# Editing a minibinder against an Acinetobacter PapC-like domain

The target was a PapC-like C-terminal domain-containing protein from the Acinetobacter calcoaceticus/baumannii complex.

Target sequence: MVDFGAHRVISGLVRIVDKNNMPLLPGYSVRINGQQDAVVGYDGEVFVPNLLRQNKLEVDLLDHGTCQINFTYESKQYSAKKLGPYVCQ

Starting binder sequence: MKILTKKEIALKRLLSAQKEIKKYFEENGYDFNDDDDDDDDESLIDLIEDFQKFQSEFLKELQ

Here is the predicted structure of the unmutated complex.
């Protein structure tokens, strides 16, 4: 398959919970796919402006360490509405 | 009579902007792409730009 270089940008809200299934608190920083920085908002939701087929979010819980989620996303639509919840481990 | 830090103000702005994006998706979702190329698409772009600006400002306060 030839890579044509044309890319469709898919955005979404990714809901993240802890091991107790409780939404992460707003204000933690998130590194998306090792490149983009984001912030956890309300209800544990992180806005991911450019979802890939493979996604890794690393959350800096400050004094509580770090956790991460990994997920795949495949959609034939231009936008994703909501993803998750995913447990941050 | 509350005095908010720069960090708290930046977070409030970020959360408010995220709320607007979420509201837009809940009201328009994927189905907001009707037959017309109208101002609704530019409104979403503006909301995302505002959100990303406030997100960047909050991240600077974390350093």
């Amino acid at each position: 398959m030839v890579d044509f270089g044309a890319h469709r940008v898919i955005s979404g809200l990714v809901r993240i919970v802890d091991k107790n299934n409780m939404p992460l608190l707003p204000g933690y920083s998130v590194r998306i796919n090792g490149q983009q920085d984001a912030v956890v908002g309300y209800d544990g939701e992180v806005f991911v402006p450019n979802l890939l087929r493979q996604n890794k979010l690393e959350v800096d819980l400050l004094d509580h360490g770090t956790c991460q989620i990994n997920f795949t996303y495949e959609s034939k639509q231009y936008s994703a509405k909501k993803l998750g919840p995913y447990v941050c481990q | 009579m509350k005095i908010l830090t720069k960090k708290e103000i930046a977070l409030k702005r970020l959360l408010s902007a995220q709320k607007e994006i979420k509201k837009y998706f809940e009201e328009n979702g994927y189905d907001f792409n009707d037959d017309d190329d109208d101002d609704d698409d530019e409104s979403l772009i503006d909301l995302i730009e505002d959100f990303q600006k406030f997100q960047s400002e909050f991240l600077k306060e974390l350093q």

All structures and binding effects described here were predicted by computation, and none was measured.

## F58D/L62V

The first mutant altered the binder's second helix, where F58 lay against target G27 and V39, and L62 grazed target G27 and S29. The pair was predicted to be very harmful, and the starting design remained the incumbent. No reliable binding arrangement emerged. Exchanging a broad aromatic ring for a short, charged side chain probably left a nonpolar patch poorly covered, although L62V may have contributed.

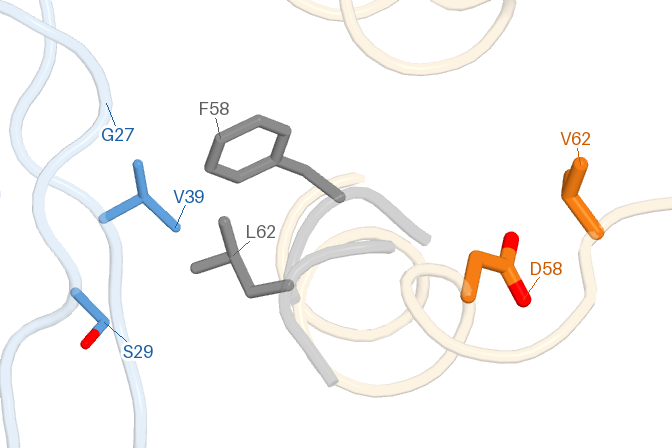
F58D/L62V overlaid on the incumbent's pose near target G27, S29 and V39, with old side chains gray, new ones orange and target residues blue. These views use one predicted model apiece and draw its polar contacts as dashes; the text follows the consensus of the predictions, so the two can differ.

## K22Y/L59V

In the binder's first helix, K22 touched target L13 and formed salt bridges with target D43 and E45. In the second, L59 rested on target D37 and V39. Replacing both was predicted to be severely harmful, leaving the binder's placement uncertain. Tyrosine cannot supply lysine's positive charge and valine has less reach than leucine, so either edit could have been responsible.

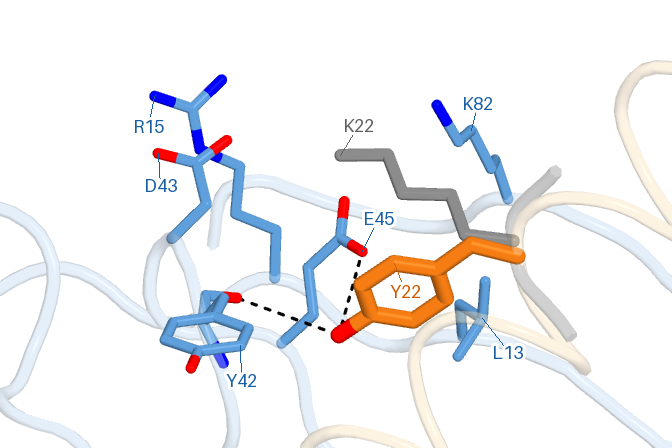
K22Y among target L13, D43, E45 and K82.

## I48L/F58I

Both edits fell in the binder's second helix, where I48 met target F47 and F58 covered target G27 and V39. Although both positions stayed hydrophobic, the prediction was strongly harmful, with no dependable model of the complex. Shape may have mattered as well as hydrophobicity: leucine branches differently from isoleucine, and isoleucine lacks phenylalanine's flat face.

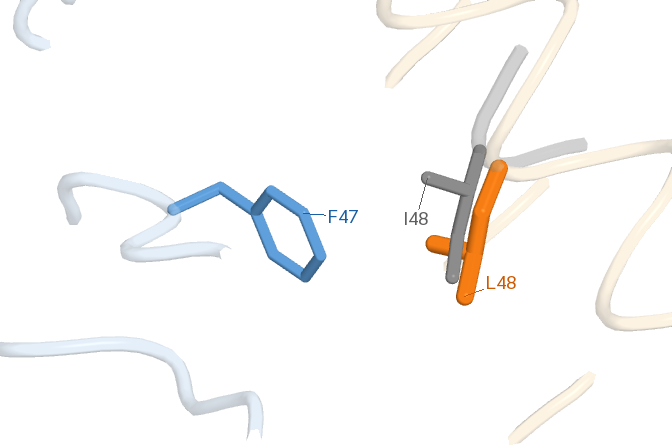
I48L superimposed on the incumbent's pose beside target F47.

## K22W/F51I

Tryptophan replaced binder K22, the partner of target L13, D43 and E45, while isoleucine replaced F51, which leaned on target F47 from the second helix. This combination was predicted to be very harmful, and the mutant could not be placed with confidence. Loss of charge pairing and loss of aromatic packing were both plausible causes.

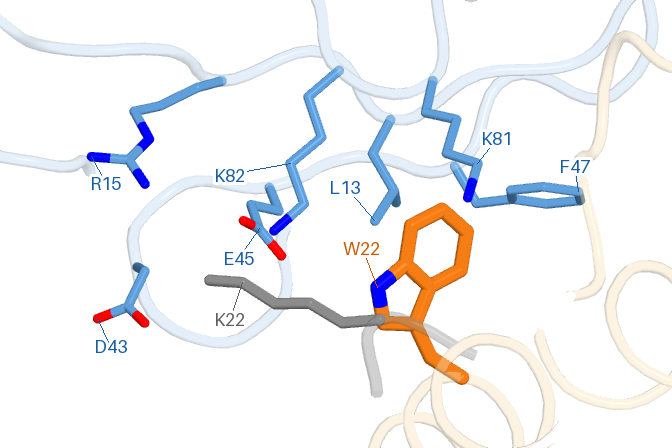
K22W with target L13, D43, E45, F47 and K82 around it.

## G29Y/F58L

G29, in the loop between the binder's helices, only brushed target K81, whereas binder F58 sat over target G27 and V39. The edits were predicted to be harmful. Y29 found no lasting partner, and L58 kept target V39 but lost G27, while binder L11 gained contact with target P26. Leucine seemed an incomplete substitute for the ring, though removing a flexible loop glycine may also have carried a cost.

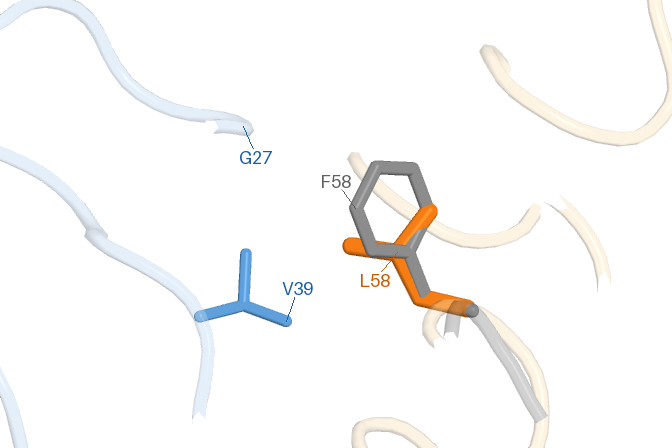
F58L next to target G27 and V39.

## L11N/Q55V

Binder L11 touched target G27 from the first helix. From the second, Q55 lay along target A38 and V39 and hydrogen-bonded to the V39 backbone. A large harmful effect was predicted, and no trustworthy pose was found. Valine's side chain cannot make that hydrogen bond, and asparagine puts a polar group where leucine had packed; either could explain the result.

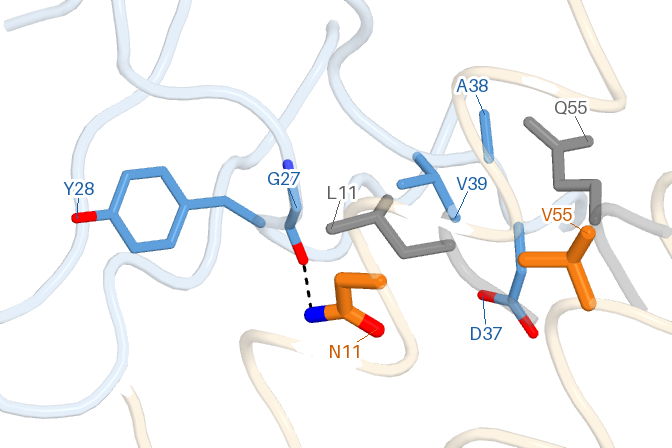
L11N/Q55V with target G27, Y28, D37, A38 and V39.

## K19E/L59M

This mutant reversed the charge of binder K19, a first-helix residue in glancing contact with target Y42, and lengthened L59, the neighbor of target D37 and V39. It was predicted to be harmful. E19 settled against target Y42, and M59 exchanged target V39 for S29. Binder Q55 gained a hydrogen bond to the target D37 backbone, but binder Q18 lost its bond to the Y42 backbone and binder K22 stopped packing against target E45. The losses apparently outweighed the gains.

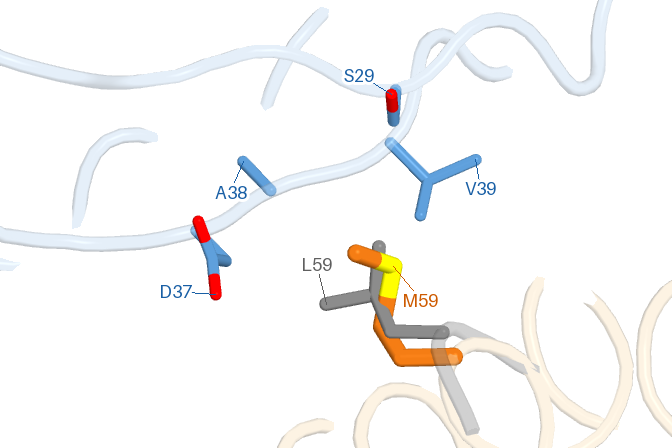
L59M beside target S29, D37, A38 and V39.

## Q18R/I21V

In the binder's first helix, Q18 touched target G41 and hydrogen-bonded to the backbone of target Y42 and E45, while I21 met target F47. Together the edits were predicted to be highly harmful, yielding no convincing complex. Arginine is longer than glutamine and its side chain cannot accept hydrogen bonds, so it may have fitted this backbone poorly. Valine may also have fallen short of F47.

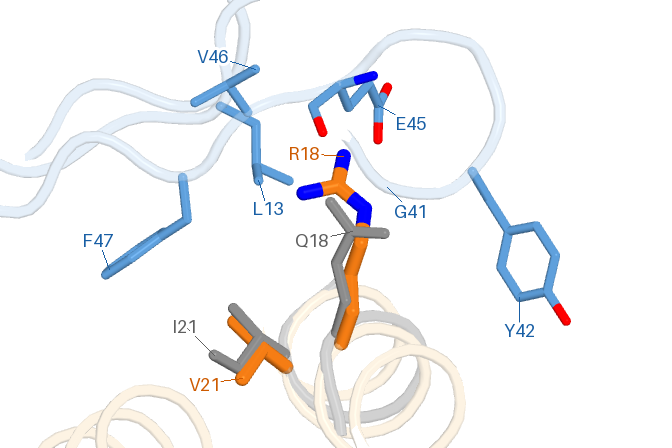
Q18R/I21V laid over the incumbent's pose near target G41, Y42, E45 and F47.

## L14F/Y30A

Binder L14 contacted target V39 from the first helix, and loop residue Y30 lay against target Y78 and K81. These edits were predicted to be harmless but brought no clear gain, so the incumbent stayed. F14 spread across target V39, V40 and G41, while A30 retained only K81. Binder F32 reached target S11, but binder Q18 lost its bond to the target E45 backbone and binder K22 left target L13. Gains and losses may have cancelled.

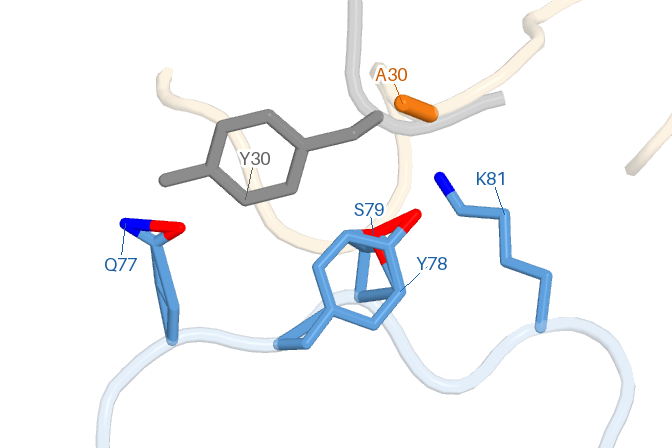
Y30A near target Q77, Y78, S79 and K81.

## G29D/Q55M

Aspartate replaced binder G29, at the fringe of target K81, and methionine replaced Q55, which touched target A38 and bonded to the V39 backbone. The predicted effect was very harmful, with no well-defined pose. Methionine resembles glutamine in size but lacks its amide, so the result was consistent with a need for that hydrogen bond, without isolating it.

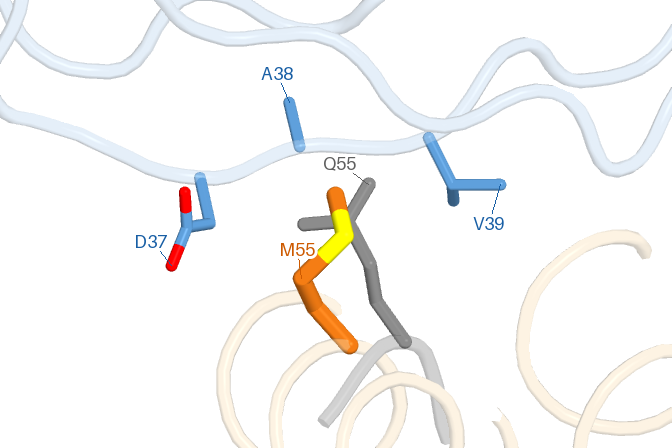
Q55M alongside target D37, A38 and V39.

## L14F/G29D

Two earlier edits were recombined, at binder L14, which touched target V39, and binder G29, which skimmed target K81. The pairing was predicted to be harmless, about level with the incumbent, and was not kept. F14 again covered target V39, V40 and G41, and D29 made a salt bridge and a backbone hydrogen bond with K81. Binder F32 gained target S11 and F47, while binder K22 lost target L13. The added contacts did not explain the unchanged outcome. Tolerance of G29D here did, however, point to Q55M as the likelier problem in the previous mutant.

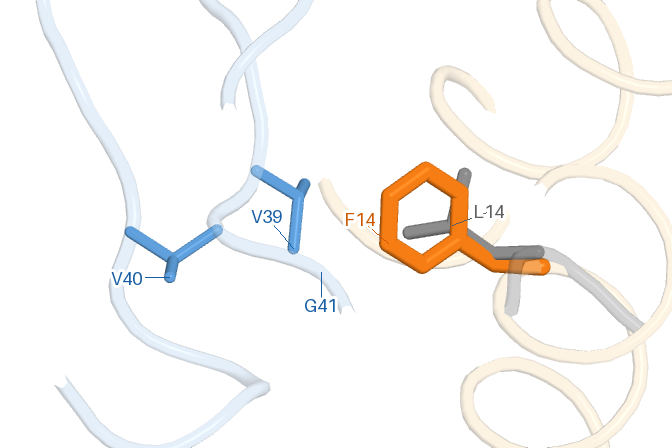
L14F against target V39, V40 and G41.

## F25Y/D31W

Binder F25, late in the first helix, rested on target F47, while loop residue D31 had no stable target contact. This mutant was predicted to be helpful and became the incumbent, carrying both edits forward. Y25 lay against target G12 and L13 instead of F47, and W31 reached target Y78, S79 and K81. Tryptophan's broad ring probably added useful packing against this target loop, but its share could not be separated from that of Y25.

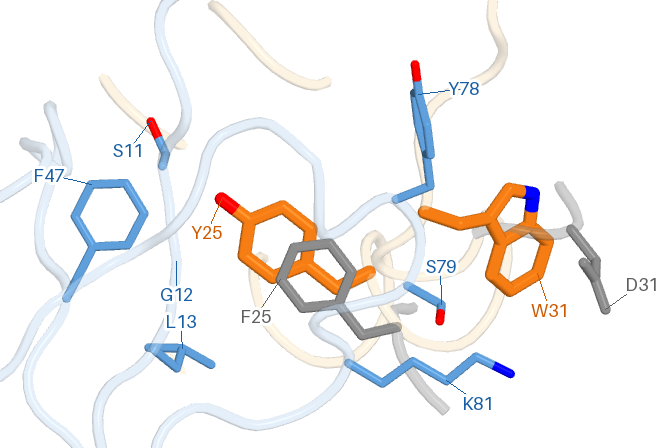
F25Y/D31W with target G12, L13, F47, Y78, S79 and K81.

## L15F/D39H

In the new incumbent, first-helix L15 nestled against target P26, G41 and Y42, and loop residue D39 had no steady partner. Editing them was predicted to be harmful. F15 kept the same neighbors and H39 remained unengaged, but the binder shifted, separating its Y25 from target L13 and its Y30 from target K81. The bulkier ring may have displaced the helix from a site that leucine already filled.

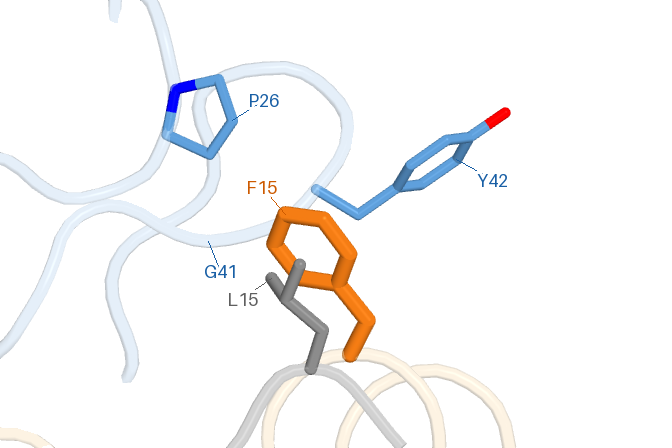
L15F beside target P26, G41 and Y42.

## I21Y/D38N

Binder I21 packed against target F47, whereas D38, in the binder's loop, made no persistent contact. A harmful effect was predicted for the pair. Y21 touched target L13 instead, and N38 found no partner. The pose moved, with binder Q18 losing target L13 and binder Y25 losing target G12 and L13. The new tyrosine seemed to compete with its own neighbors for the same surface.

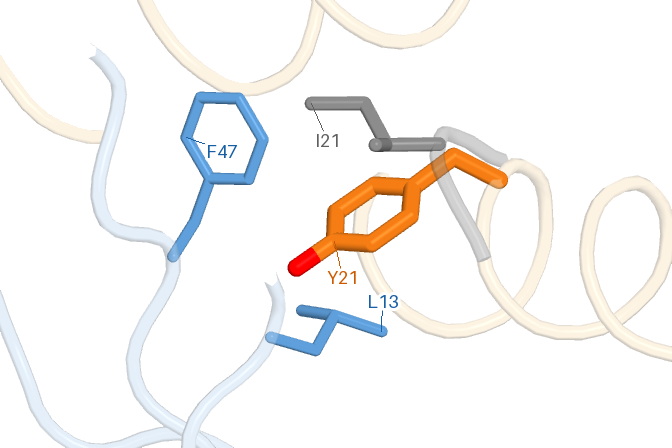
I21Y with target L13 and F47.

## K22N/D39G

In this incumbent, binder K22 lay against target L13 and E45 and formed a salt bridge with the latter; binder D39 was unengaged. Their replacement was predicted to be harmful. N22 hydrogen-bonded to target E45 and K82, and G39 made no lasting contact. Binder Q18 traded its bond to the E45 backbone for another to that residue and left L13, while binder I21 lost target F47. A short, neutral amide apparently could not replace lysine's charge and reach, though glycine may also have loosened the loop.

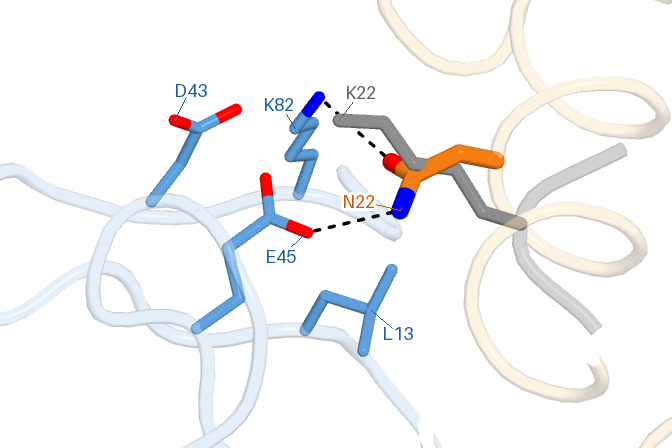
K22N among target L13, D43, E45 and K82.

## L14D/L15I

These adjacent binder leucines touched target V39 (L14) and target P26, G41 and Y42 (L15). The edits were predicted to be severely harmful, and no credible pose remained. Since phenylalanine had been tolerated at position 14, a charge against nonpolar V39 was a likely cause. Isoleucine's branching near the backbone could have added to the damage.

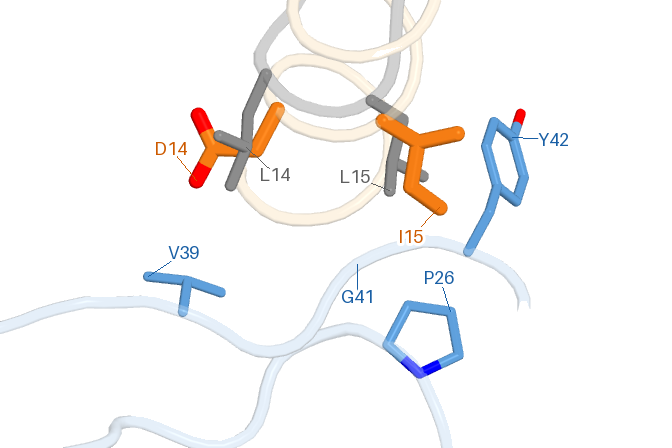
L14D/L15I overlaid on the incumbent's pose near target P26, V39, G41 and Y42.

## D39I/F58Y

Isoleucine replaced the binder's unengaged loop residue D39, and a hydroxyl was added to F58, the ring over target G27 and V39. The combination was predicted to be helpful, and the mutant became the incumbent. In a shifted pose, Y58 preserved the ring's packing and hydrogen-bonded to the G27 backbone, while I39 only grazed target V9. Glycine leaves its backbone accessible, which plausibly suited tyrosine, although a contribution from D39I could not be excluded.

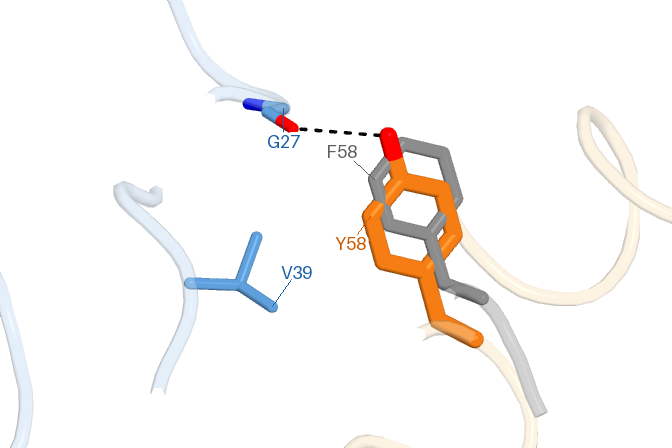
F58Y beside target G27 and V39.

## The resulting design

The best design carried F25Y/D31W/D39I/F58Y. It was predicted to bind far better than the starting design, with a confidently modelled interface.

Final binder sequence: MKILTKKEIALKRLLSAQKEIKKYYEENGYWFNDDDDDIDDESLIDLIEDFQKFQSEYLKELQ

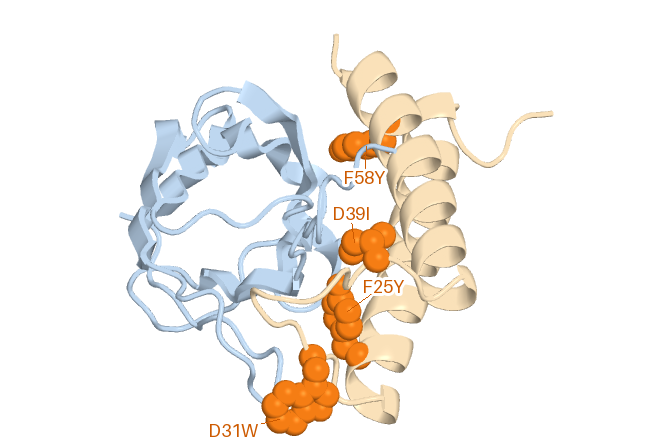
The whole final complex, with the target pale blue, the binder pale orange and the side chains of F25Y/D31W/D39I/F58Y as orange spheres.

## What the predictions favored

The predictions favored two helices combining closely fitted nonpolar packing with hydrogen bonds to the target's backbone. Because edits came in pairs, preferences at single positions remained inferences.

Around target G27 and V39, the favored binder had leucines at 11 and 59, leucine or phenylalanine at 14, and an aromatic ring at 58, best of all tyrosine. Binder L15 suited target P26, G41 and Y42, while binder I21, I48 and F51 gathered on target F47. Glutamines at binder 18 and 55 supplied amides for the backbone of target Y42, E45 and V39, and lysine at 22 matched the target's acidic D43 and E45. Binder Y25 and W31, favored together, extended the packing to target G12, L13 and Y78.

The predictions argued against acidic residues facing target V39, aliphatic replacements at binder 58, bulky rings at 15 or 21, and removal of the glutamine amides at 18 and 55 or the charge at 22. Extra contacts alone were not enough: they tended to bring no benefit when the established contacts of binder Q18 or K22 were lost in exchange.